# Mutating a nanobody against a Bifidobacterium aminopeptidase

Target, the aminopeptidase (possibly a single domain of it): MTTEANDQPEPVIWFEGTLIRDPQPHGGQDDWLLETLADADGPKITIHASGEDHSANIRDNAHRGSRLMVKGTAGDEGSGIDIEATSLAFDPSHDEPDGEQ

Starting nanobody (VHH): EVQLVESGGGLVQAGGSLRLSCAASGFTSPIEYMDWYRQAPGKQRVVVASIKDDGSTFYSNSVKGRFTISRDNAKNTVYLQMNSLKPEDTAVYYCAARTPLAIFLYYEYWGQGTQVTVSS

Computed backbone of the complex, before any changes:
């Protein structure tokens, strides 16, 4: 992650959303797809996360209804992935969408 | 000249408390989110807590119920109250600020970090 040292910081994607189903295995070992919504009426946002640390975090903490925050980069065009995760966090105090439905 | 300055780190016994502060200055755009990250030796920097300018918050599972993030918008200052500290919380804690560029897209600015060491 670059900081103030660059002439222009590269912008980053930050997304908050809720898992609409349990994390899905994706291809190889320690690869996961997370299908999410930011709000009930919005589009599905598909997040790819890979690596041992992400996989452990997902296995330990993620399920349908989990609230998450992700930092990442745009997925490759045509891949079906919207965000390539570089950092993930799950907040169980917001496991379900806001109850004010 | 954008600046984020963390303070409040130190050495504390397990079960103890610390309060971190981070003051932001030099921003010409609104700071939509202020965030706390931590980085343990040999590990990646990970988000711990986040707070939006409207007061809404996000906490990682590892700190839920023990840490509280808060923000004073008039002072552009974010705080992290850290209770029930565990040796696993030992890390350099970094403050970050996000200014919006577009939907889901932000410029992200970092402080220099403050060391928190929790002894058992």
């Amino acid at each position: 992650m670059t900081t103030e040292a660059n002439d222009q910081p590269e912008p980053v994607i930050w997304f908050e959303g809720t898992l609409i189903r349990d994390p899905q295995p994706h291809g190889g070992q320690d690869d996961w797809l997370l299908e999410t919504l930011a709000d009930a009426d919005g589009p599905k946002i598909t997040i790819h996360a890979s690596g041992e640390d992400h996989s452990a975090n997902i296995r330990d903490n993620a399920h349908r209804g989990s609230r998450l925050m992700v930092k990442g980069t745009a997925g490759d065009e045509g891949s079906g992935i919207d965000i390539e995760a570089t950092s993930l966090a799950f907040d169980p105090s917001h496991d379900e969408p806001d109850g004010e439905q | 000249e954008v600046q984020l300055v963390e303070s409040g780190g130190g050495l504390v016994q397990a079960g103890g408390s610390l309060r971190l502060s981070c003051a932001a200055s030099g921003f010409t755009s609104p700071i939509e989110y202020m965030d706390w990250y931590r980085q343990a030796p040999g590990k990646q920097r990970v988000v711990v807590a986040s707070i939006k300018d409207d007061g809404s918050t996000f906490y990682s599972n590892s700190v839920k119920g023990r840490f509280t993030i808060s923000r004073d918008n008039a002072k552009n200052t974010v705080y992290l109250q850290m209770n029930s500290l565990k040796p696993e919380d030992t890390a350099v804690y970094y403050c970050a600020a996000r200014t919006p560029l577009a939907i889901f897209l932000y410029y992200e600015y970092w402080g220099q970090g403050t060391q928190v060491t929790v002894s058992s």

The site lay mainly on target strands spanning P11 to E16, R67 to K71 and S87 to F90, with adjoining loops and helices. At the start, the nanobody's CDR3 ran along the first strand, CDR2 rested near target M69 and A89, and framework residues added further contacts. Both chains are numbered sequentially, without an antibody numbering scheme.

However plausible, the structures and binding effects described here were computed rather than measured. Each step tested one nanobody mutation against the baseline, the best design up to that point.

## Step 1: F58Y

F58Y, in CDR2, was predicted to diminish binding. The phenylalanine had rested against target L68, M69, A89, F90 and D91. The tyrosine variant could not be placed reliably, so a poor fit of its hydroxyl on this largely nonpolar patch was only an inference. F58 stayed.

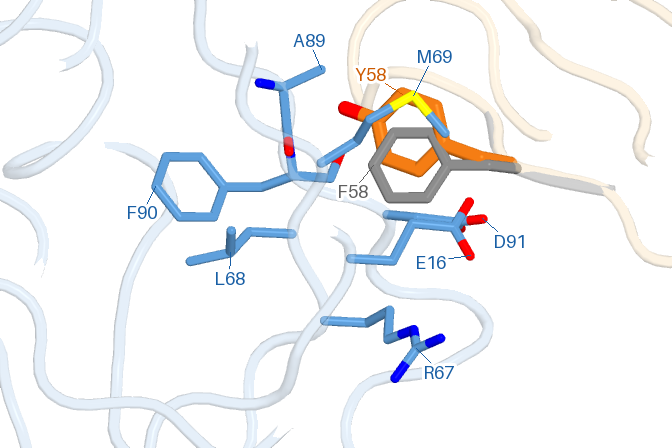
F58Y laid onto the earlier design's pose, with the old side chain in gray, the new one in orange and target residues, including L68, M69, A89 and F90, in blue. Each close-up shows one of several predicted models, with close polar atoms joined by dashes; the text goes by what most predictions agree on, which may be fewer bonds.

## Step 2: Y106L

With Y106L in CDR3, the nanobody was expected to be a much weaker binder. Y106 had packed against target W14 and shared a backbone hydrogen bond with target V12. No dependable pose emerged for the variant, which was dropped. A branched leucine may have been a poor substitute for a flat ring against tryptophan.

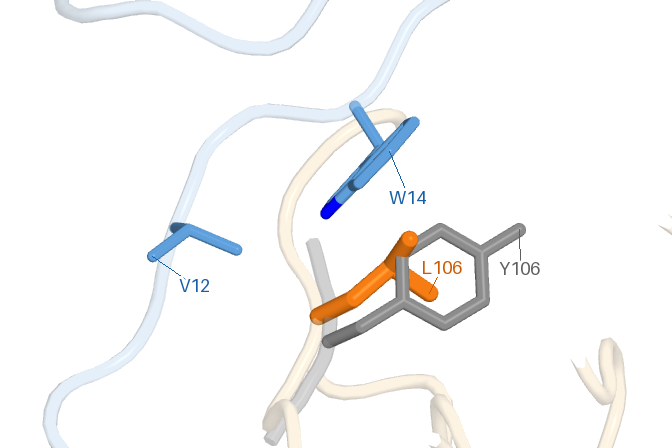
Y106L beside target V12 and W14.

## Step 3: Y106F

Y106F, at the same position, was predicted to boost binding. Phenylalanine preserved both the backbone bond to target V12 and the packing on W14, while nanobody K43 gained a salt bridge to target D53 elsewhere. Together with the leucine result, this suggested that the aromatic ring mattered and the hydroxyl was dispensable. Y106F entered the baseline.

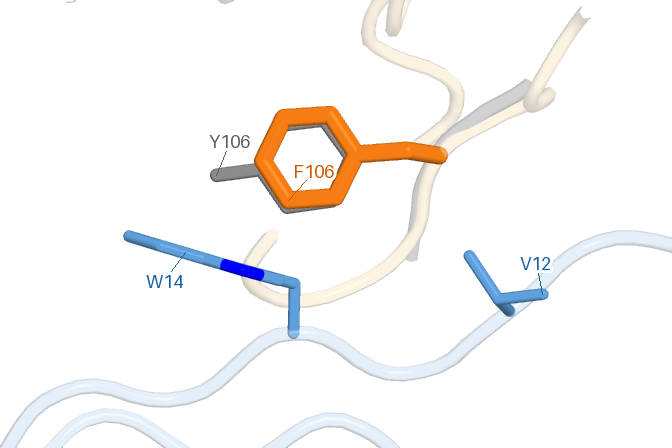
Y106F with target V12 and W14.

## Step 4: F58Y

Repeated on the Y106F baseline, F58Y was expected to give a weaker binder. Tyrosine retained contact with target M69, A89 and D91 but lost L68 and F90. The K43 salt bridge also disappeared, as did nanobody S50's packing on target M69 and a hydrogen bond between the N61 residues of the two chains. Accommodating the hydroxyl may have shifted the wider interface. The mutation was discarded.

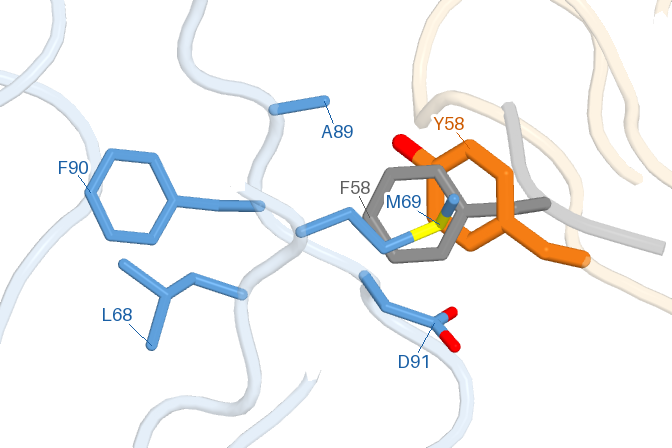
F58Y among target L68, M69, A89, F90 and D91.

## Step 5: R98S

The CDR3 mutation R98S was predicted to leave binding about the same. Arginine had lain against target W14, whereas the short serine only grazed W14 and K71. Meanwhile, nanobody Y33 and Y37 gained hydrogen bonds to target E16 and S87, respectively, perhaps offsetting the lost packing. The baseline kept R98.

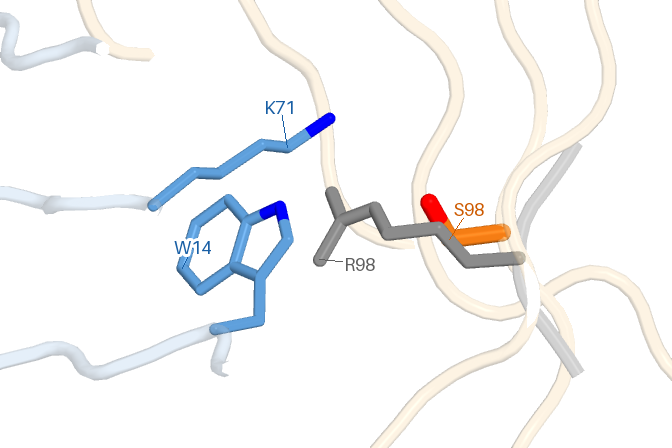
R98S near target W14 and K71.

## Step 6: E108D

E108D, also in CDR3, was predicted to diminish binding sharply. Glutamate had packed against target V12 and formed a salt bridge with target K71. Aspartate kept that bridge and made a hydrogen bond to target W14, but the V12 contact and nanobody K43's salt bridge were lost. Charge alone was apparently insufficient, and glutamate's extra methylene may have allowed pairing and packing at once. E108 was retained.

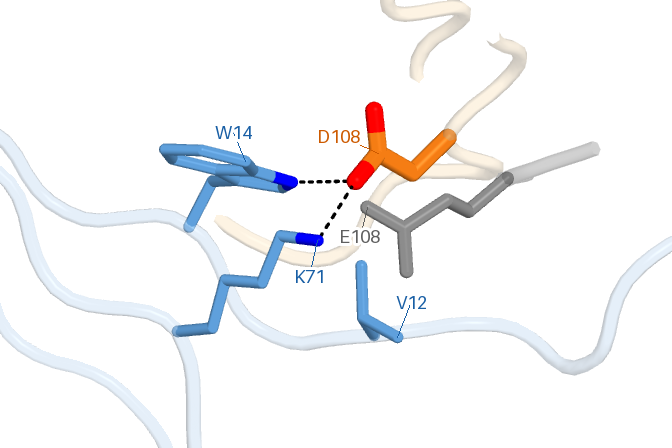
E108D with target V12, W14 and K71.

## Step 7: L105G

The L105G variant was expected to be a far weaker binder. This CDR3 leucine had covered target P11, V12 and I13, and the glycine version yielded no trustworthy pose. Glycine removes the hydrophobic side chain and makes the backbone more flexible, either of which could have unsettled the neighboring backbone bonds to the target. Leucine stayed.

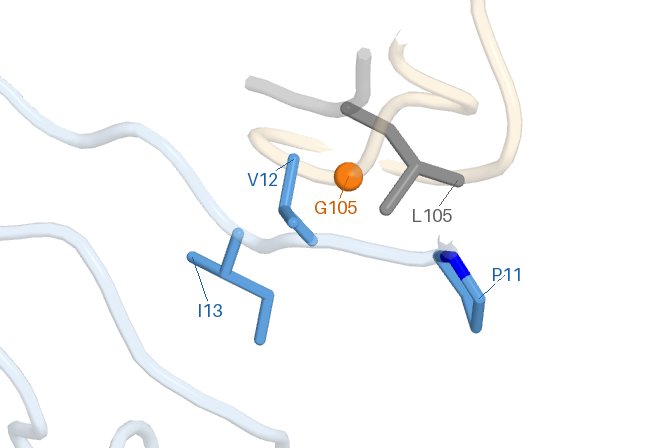
L105G alongside target P11, V12 and I13.

## Step 8: Y107M

Y107M made no appreciable difference to predicted binding. The CDR3 tyrosine had contacted target P9 and P11, and methionine reached both plus E10. Nanobody Y33 and V47 gained contacts, while L105 lost its contact with target I13. The two prolines therefore seemed not to require an aromatic partner. The mutation was not carried forward.

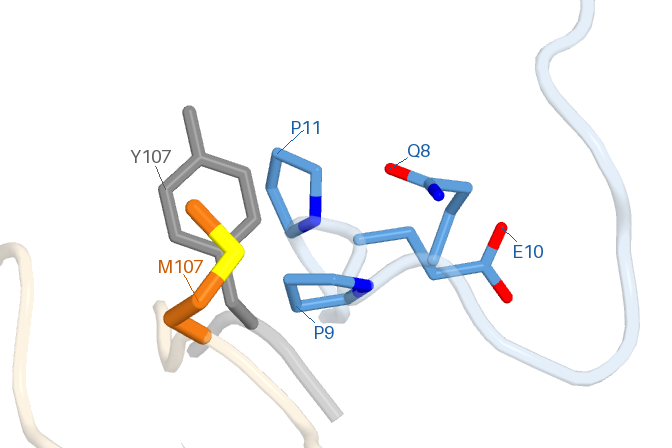
Y107M beside target Q8, P9, E10 and P11.

## Step 9: F58N

A weaker binder was expected from F58N. Where phenylalanine had spanned the target patch from L68 and M69 across to D91, asparagine merely brushed M69. Nanobody K43, S50 and N61 lost the same contacts as in step 4. A small polar amide probably could not replace the ring's broad nonpolar surface, and the baseline was unchanged.

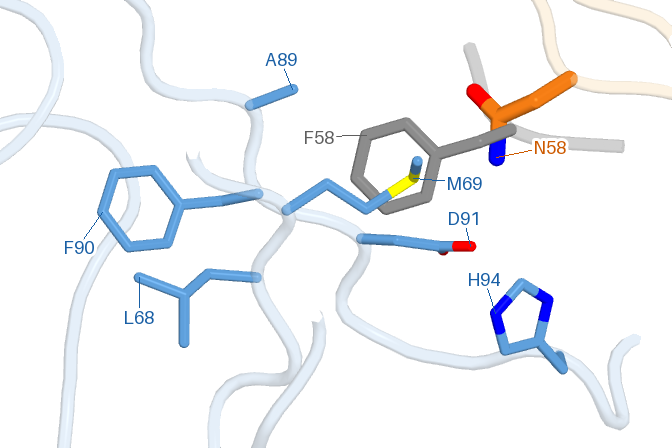
F58N with the target patch around L68, M69, A89 and F90.

## Step 10: F104R

In CDR3, F104R was predicted to diminish binding. Like phenylalanine, arginine formed a backbone hydrogen bond with target W14 and lay against target F15, so the contacts did not explain the result. One possibility was the cost of placing a flexible, charged group on a hydrophobic surface. F104 was kept.

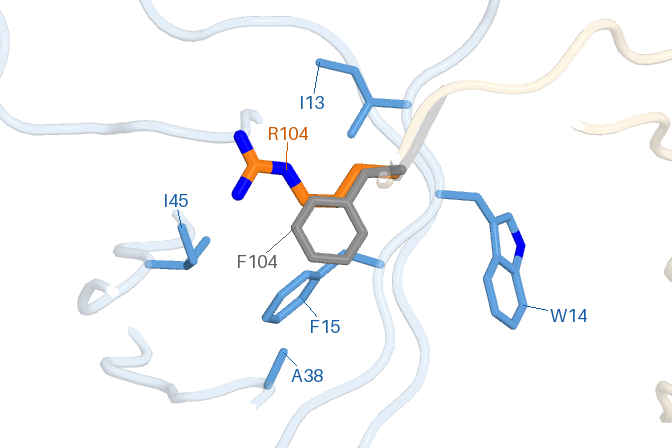
F104R near target I13, W14, F15, A38 and I45.

## Step 11: F58V

F58V was expected to make the nanobody a much weaker binder. The variant's placement was too uncertain to assign contacts. Valine is hydrophobic but short and branched near the backbone, so it probably could not bridge target M69, A89 and their neighbors as phenylalanine had. It was set aside.

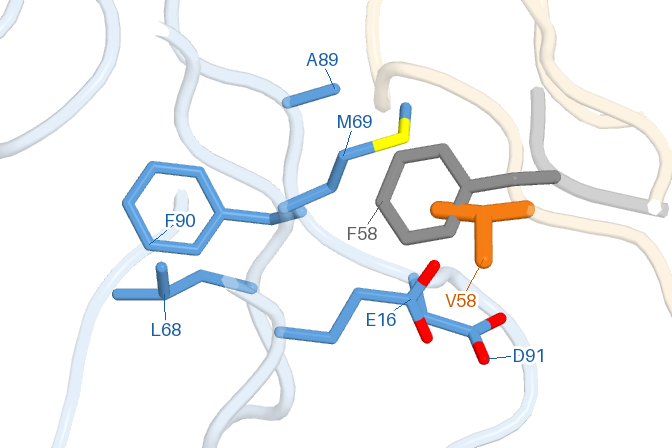
F58V with target E16, L68, M69, A89, F90 and D91.

## Step 12: Y107L

Y107L was predicted to boost binding. Leucine sat against target P9 and P11, just as tyrosine had. Elsewhere, nanobody Y33 gained a hydrogen bond to target E16 and packing on M69, and nanobody V47 met target S87. Those same gains had accompanied the neutral Y107M, so they could not alone explain the improvement. Leucine may have fitted the prolines more snugly, and unlike methionine it preserved L105's contact with target I13. Y107L joined Y106F in the baseline.

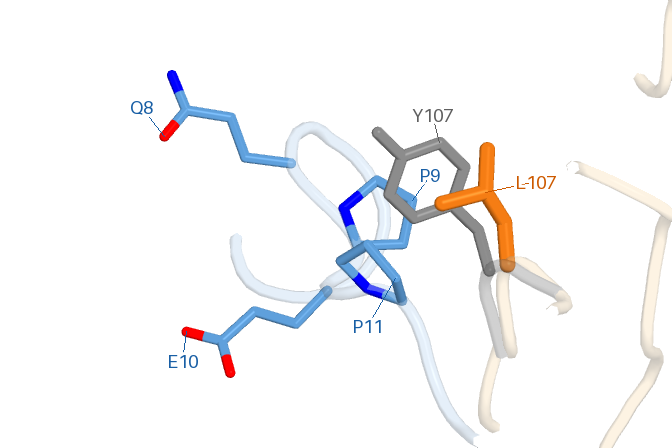
Y107L along target Q8 to P11.

## Step 13: F58Y

On the baseline carrying Y106F and Y107L, F58Y was predicted to diminish binding greatly. F58 by then touched target E16 and R67 as well as its original patch, but tyrosine held only M69 and A89. Neighboring nanobody Y59 lost its backbone hydrogen bond with target F90 and its packing on P92, and nanobody V47 left target S87. The hydroxyl seemed to disturb this whole stretch of CDR2, and F58 again stayed.

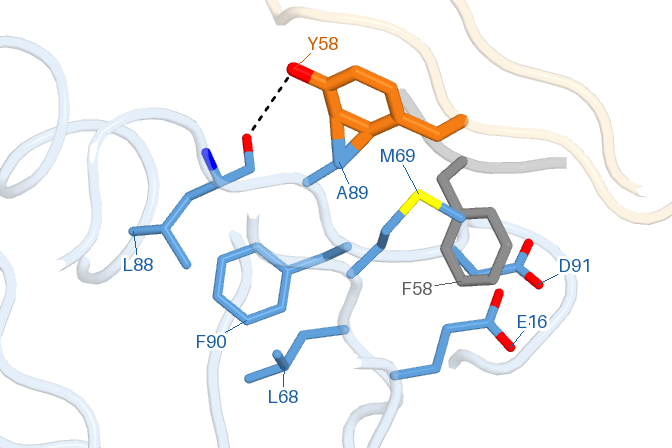
F58Y amid target E16, L68, M69 and L88 to D91.

## Step 14: Y109N

With Y109N at the end of CDR3, the design was expected to be a weaker binder. Tyrosine had reached target N6 and P9, while asparagine reached only P9. Nanobody F104 also lost contact with target A38. The larger ring probably helped to seat this end of the loop, and it was retained.

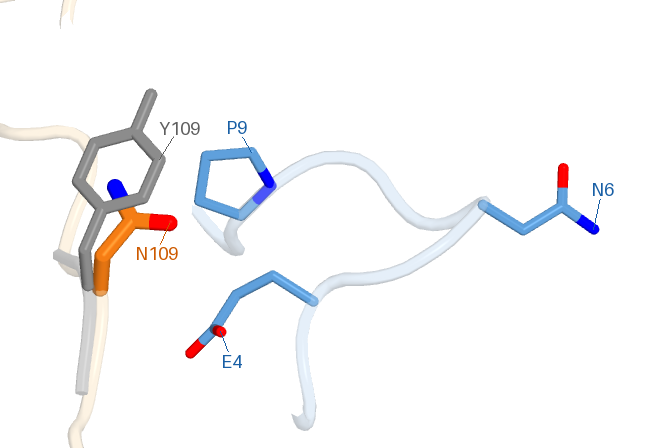
Y109N near target E4, N6 and P9.

## Step 15: R98H

R98H was expected to yield a stronger binder. Histidine packed against target W14 as arginine had, and nanobody Y33 and D35 now touched that tryptophan too. In exchange, Y33 left target M69, and nanobody V47 lost its contact with W14 and a backbone hydrogen bond to target S87. The compact ring may have let CDR1 close around W14 while supplying packing that serine had lacked. R98H was added to the baseline.

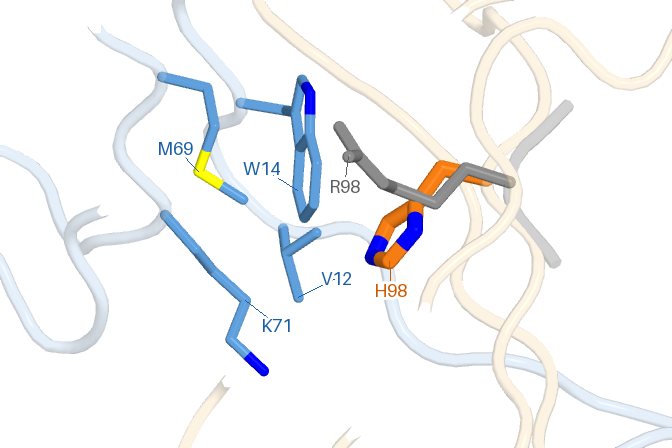
R98H with target V12, W14, M69 and K71.

## Step 16: Y33F

The CDR1 mutation Y33F was predicted to diminish binding severely. Phenylalanine still lay against target W14 but lacked the hydroxyl that had hydrogen-bonded to target E16. Farther away, nanobody N61 lost its contacts with target N57 and D60. This hydroxyl had a charged partner and may have helped to hold the nanobody's orientation. Y33 was kept.

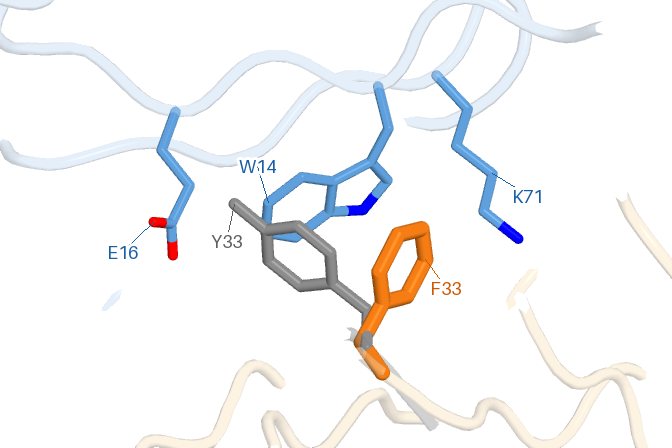
Y33F beside target W14, E16 and K71.

## The final design: R98H, Y106F and Y107L

The best design combined these three CDR3 mutations and was expected to be a far stronger binder than the starting nanobody. Confidence in its modelled interface was moderate.

Final nanobody: EVQLVESGGGLVQAGGSLRLSCAASGFTSPIEYMDWYRQAPGKQRVVVASIKDDGSTFYSNSVKGRFTISRDNAKNTVYLQMNSLKPEDTAVYYCAAHTPLAIFLFLEYWGQGTQVTVSS

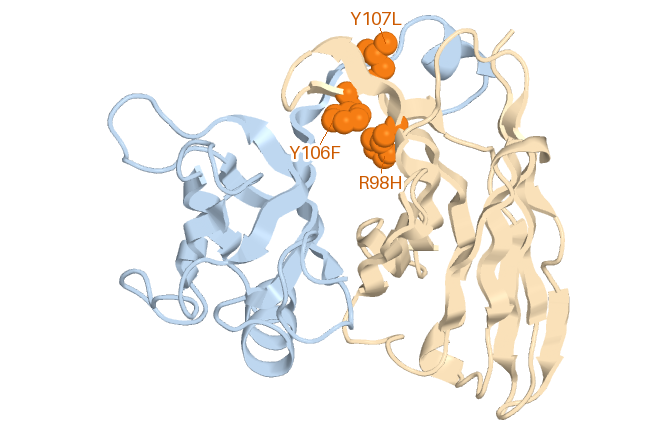
The whole final complex, with the target in pale blue, the nanobody in pale orange and the R98H, Y106F and Y107L side chains as orange spheres.

## What the target wanted from a binder

The predictions favored a CDR3 paired with the target strand through backbone bonds from nanobody F104 and F106 to target W14 and V12. Hydrophobic side chains suited this stretch: phenylalanine at 104 against target F15, leucine at 105 over P11 and I13, phenylalanine at 106 on W14, and leucine at 107 against P9 and P11. Glutamate at 108 reached both target V12 and K71, and tyrosine at 109 covered N6 and P9.

Around target W14, they also favored a compact histidine at nanobody position 98 and a tyrosine at 33 whose hydroxyl could bond to target E16. In CDR2, phenylalanine at 58 suited the target's M69 and A89 patch better than any replacement tried.

The changes to avoid, according to these predictions, were adding a hydroxyl or shrinking the side chain at 58, removing the hydroxyl at 33, placing arginine at 104 or glycine at 105, giving up the ring at 106 or 109, and shortening the acid at 108.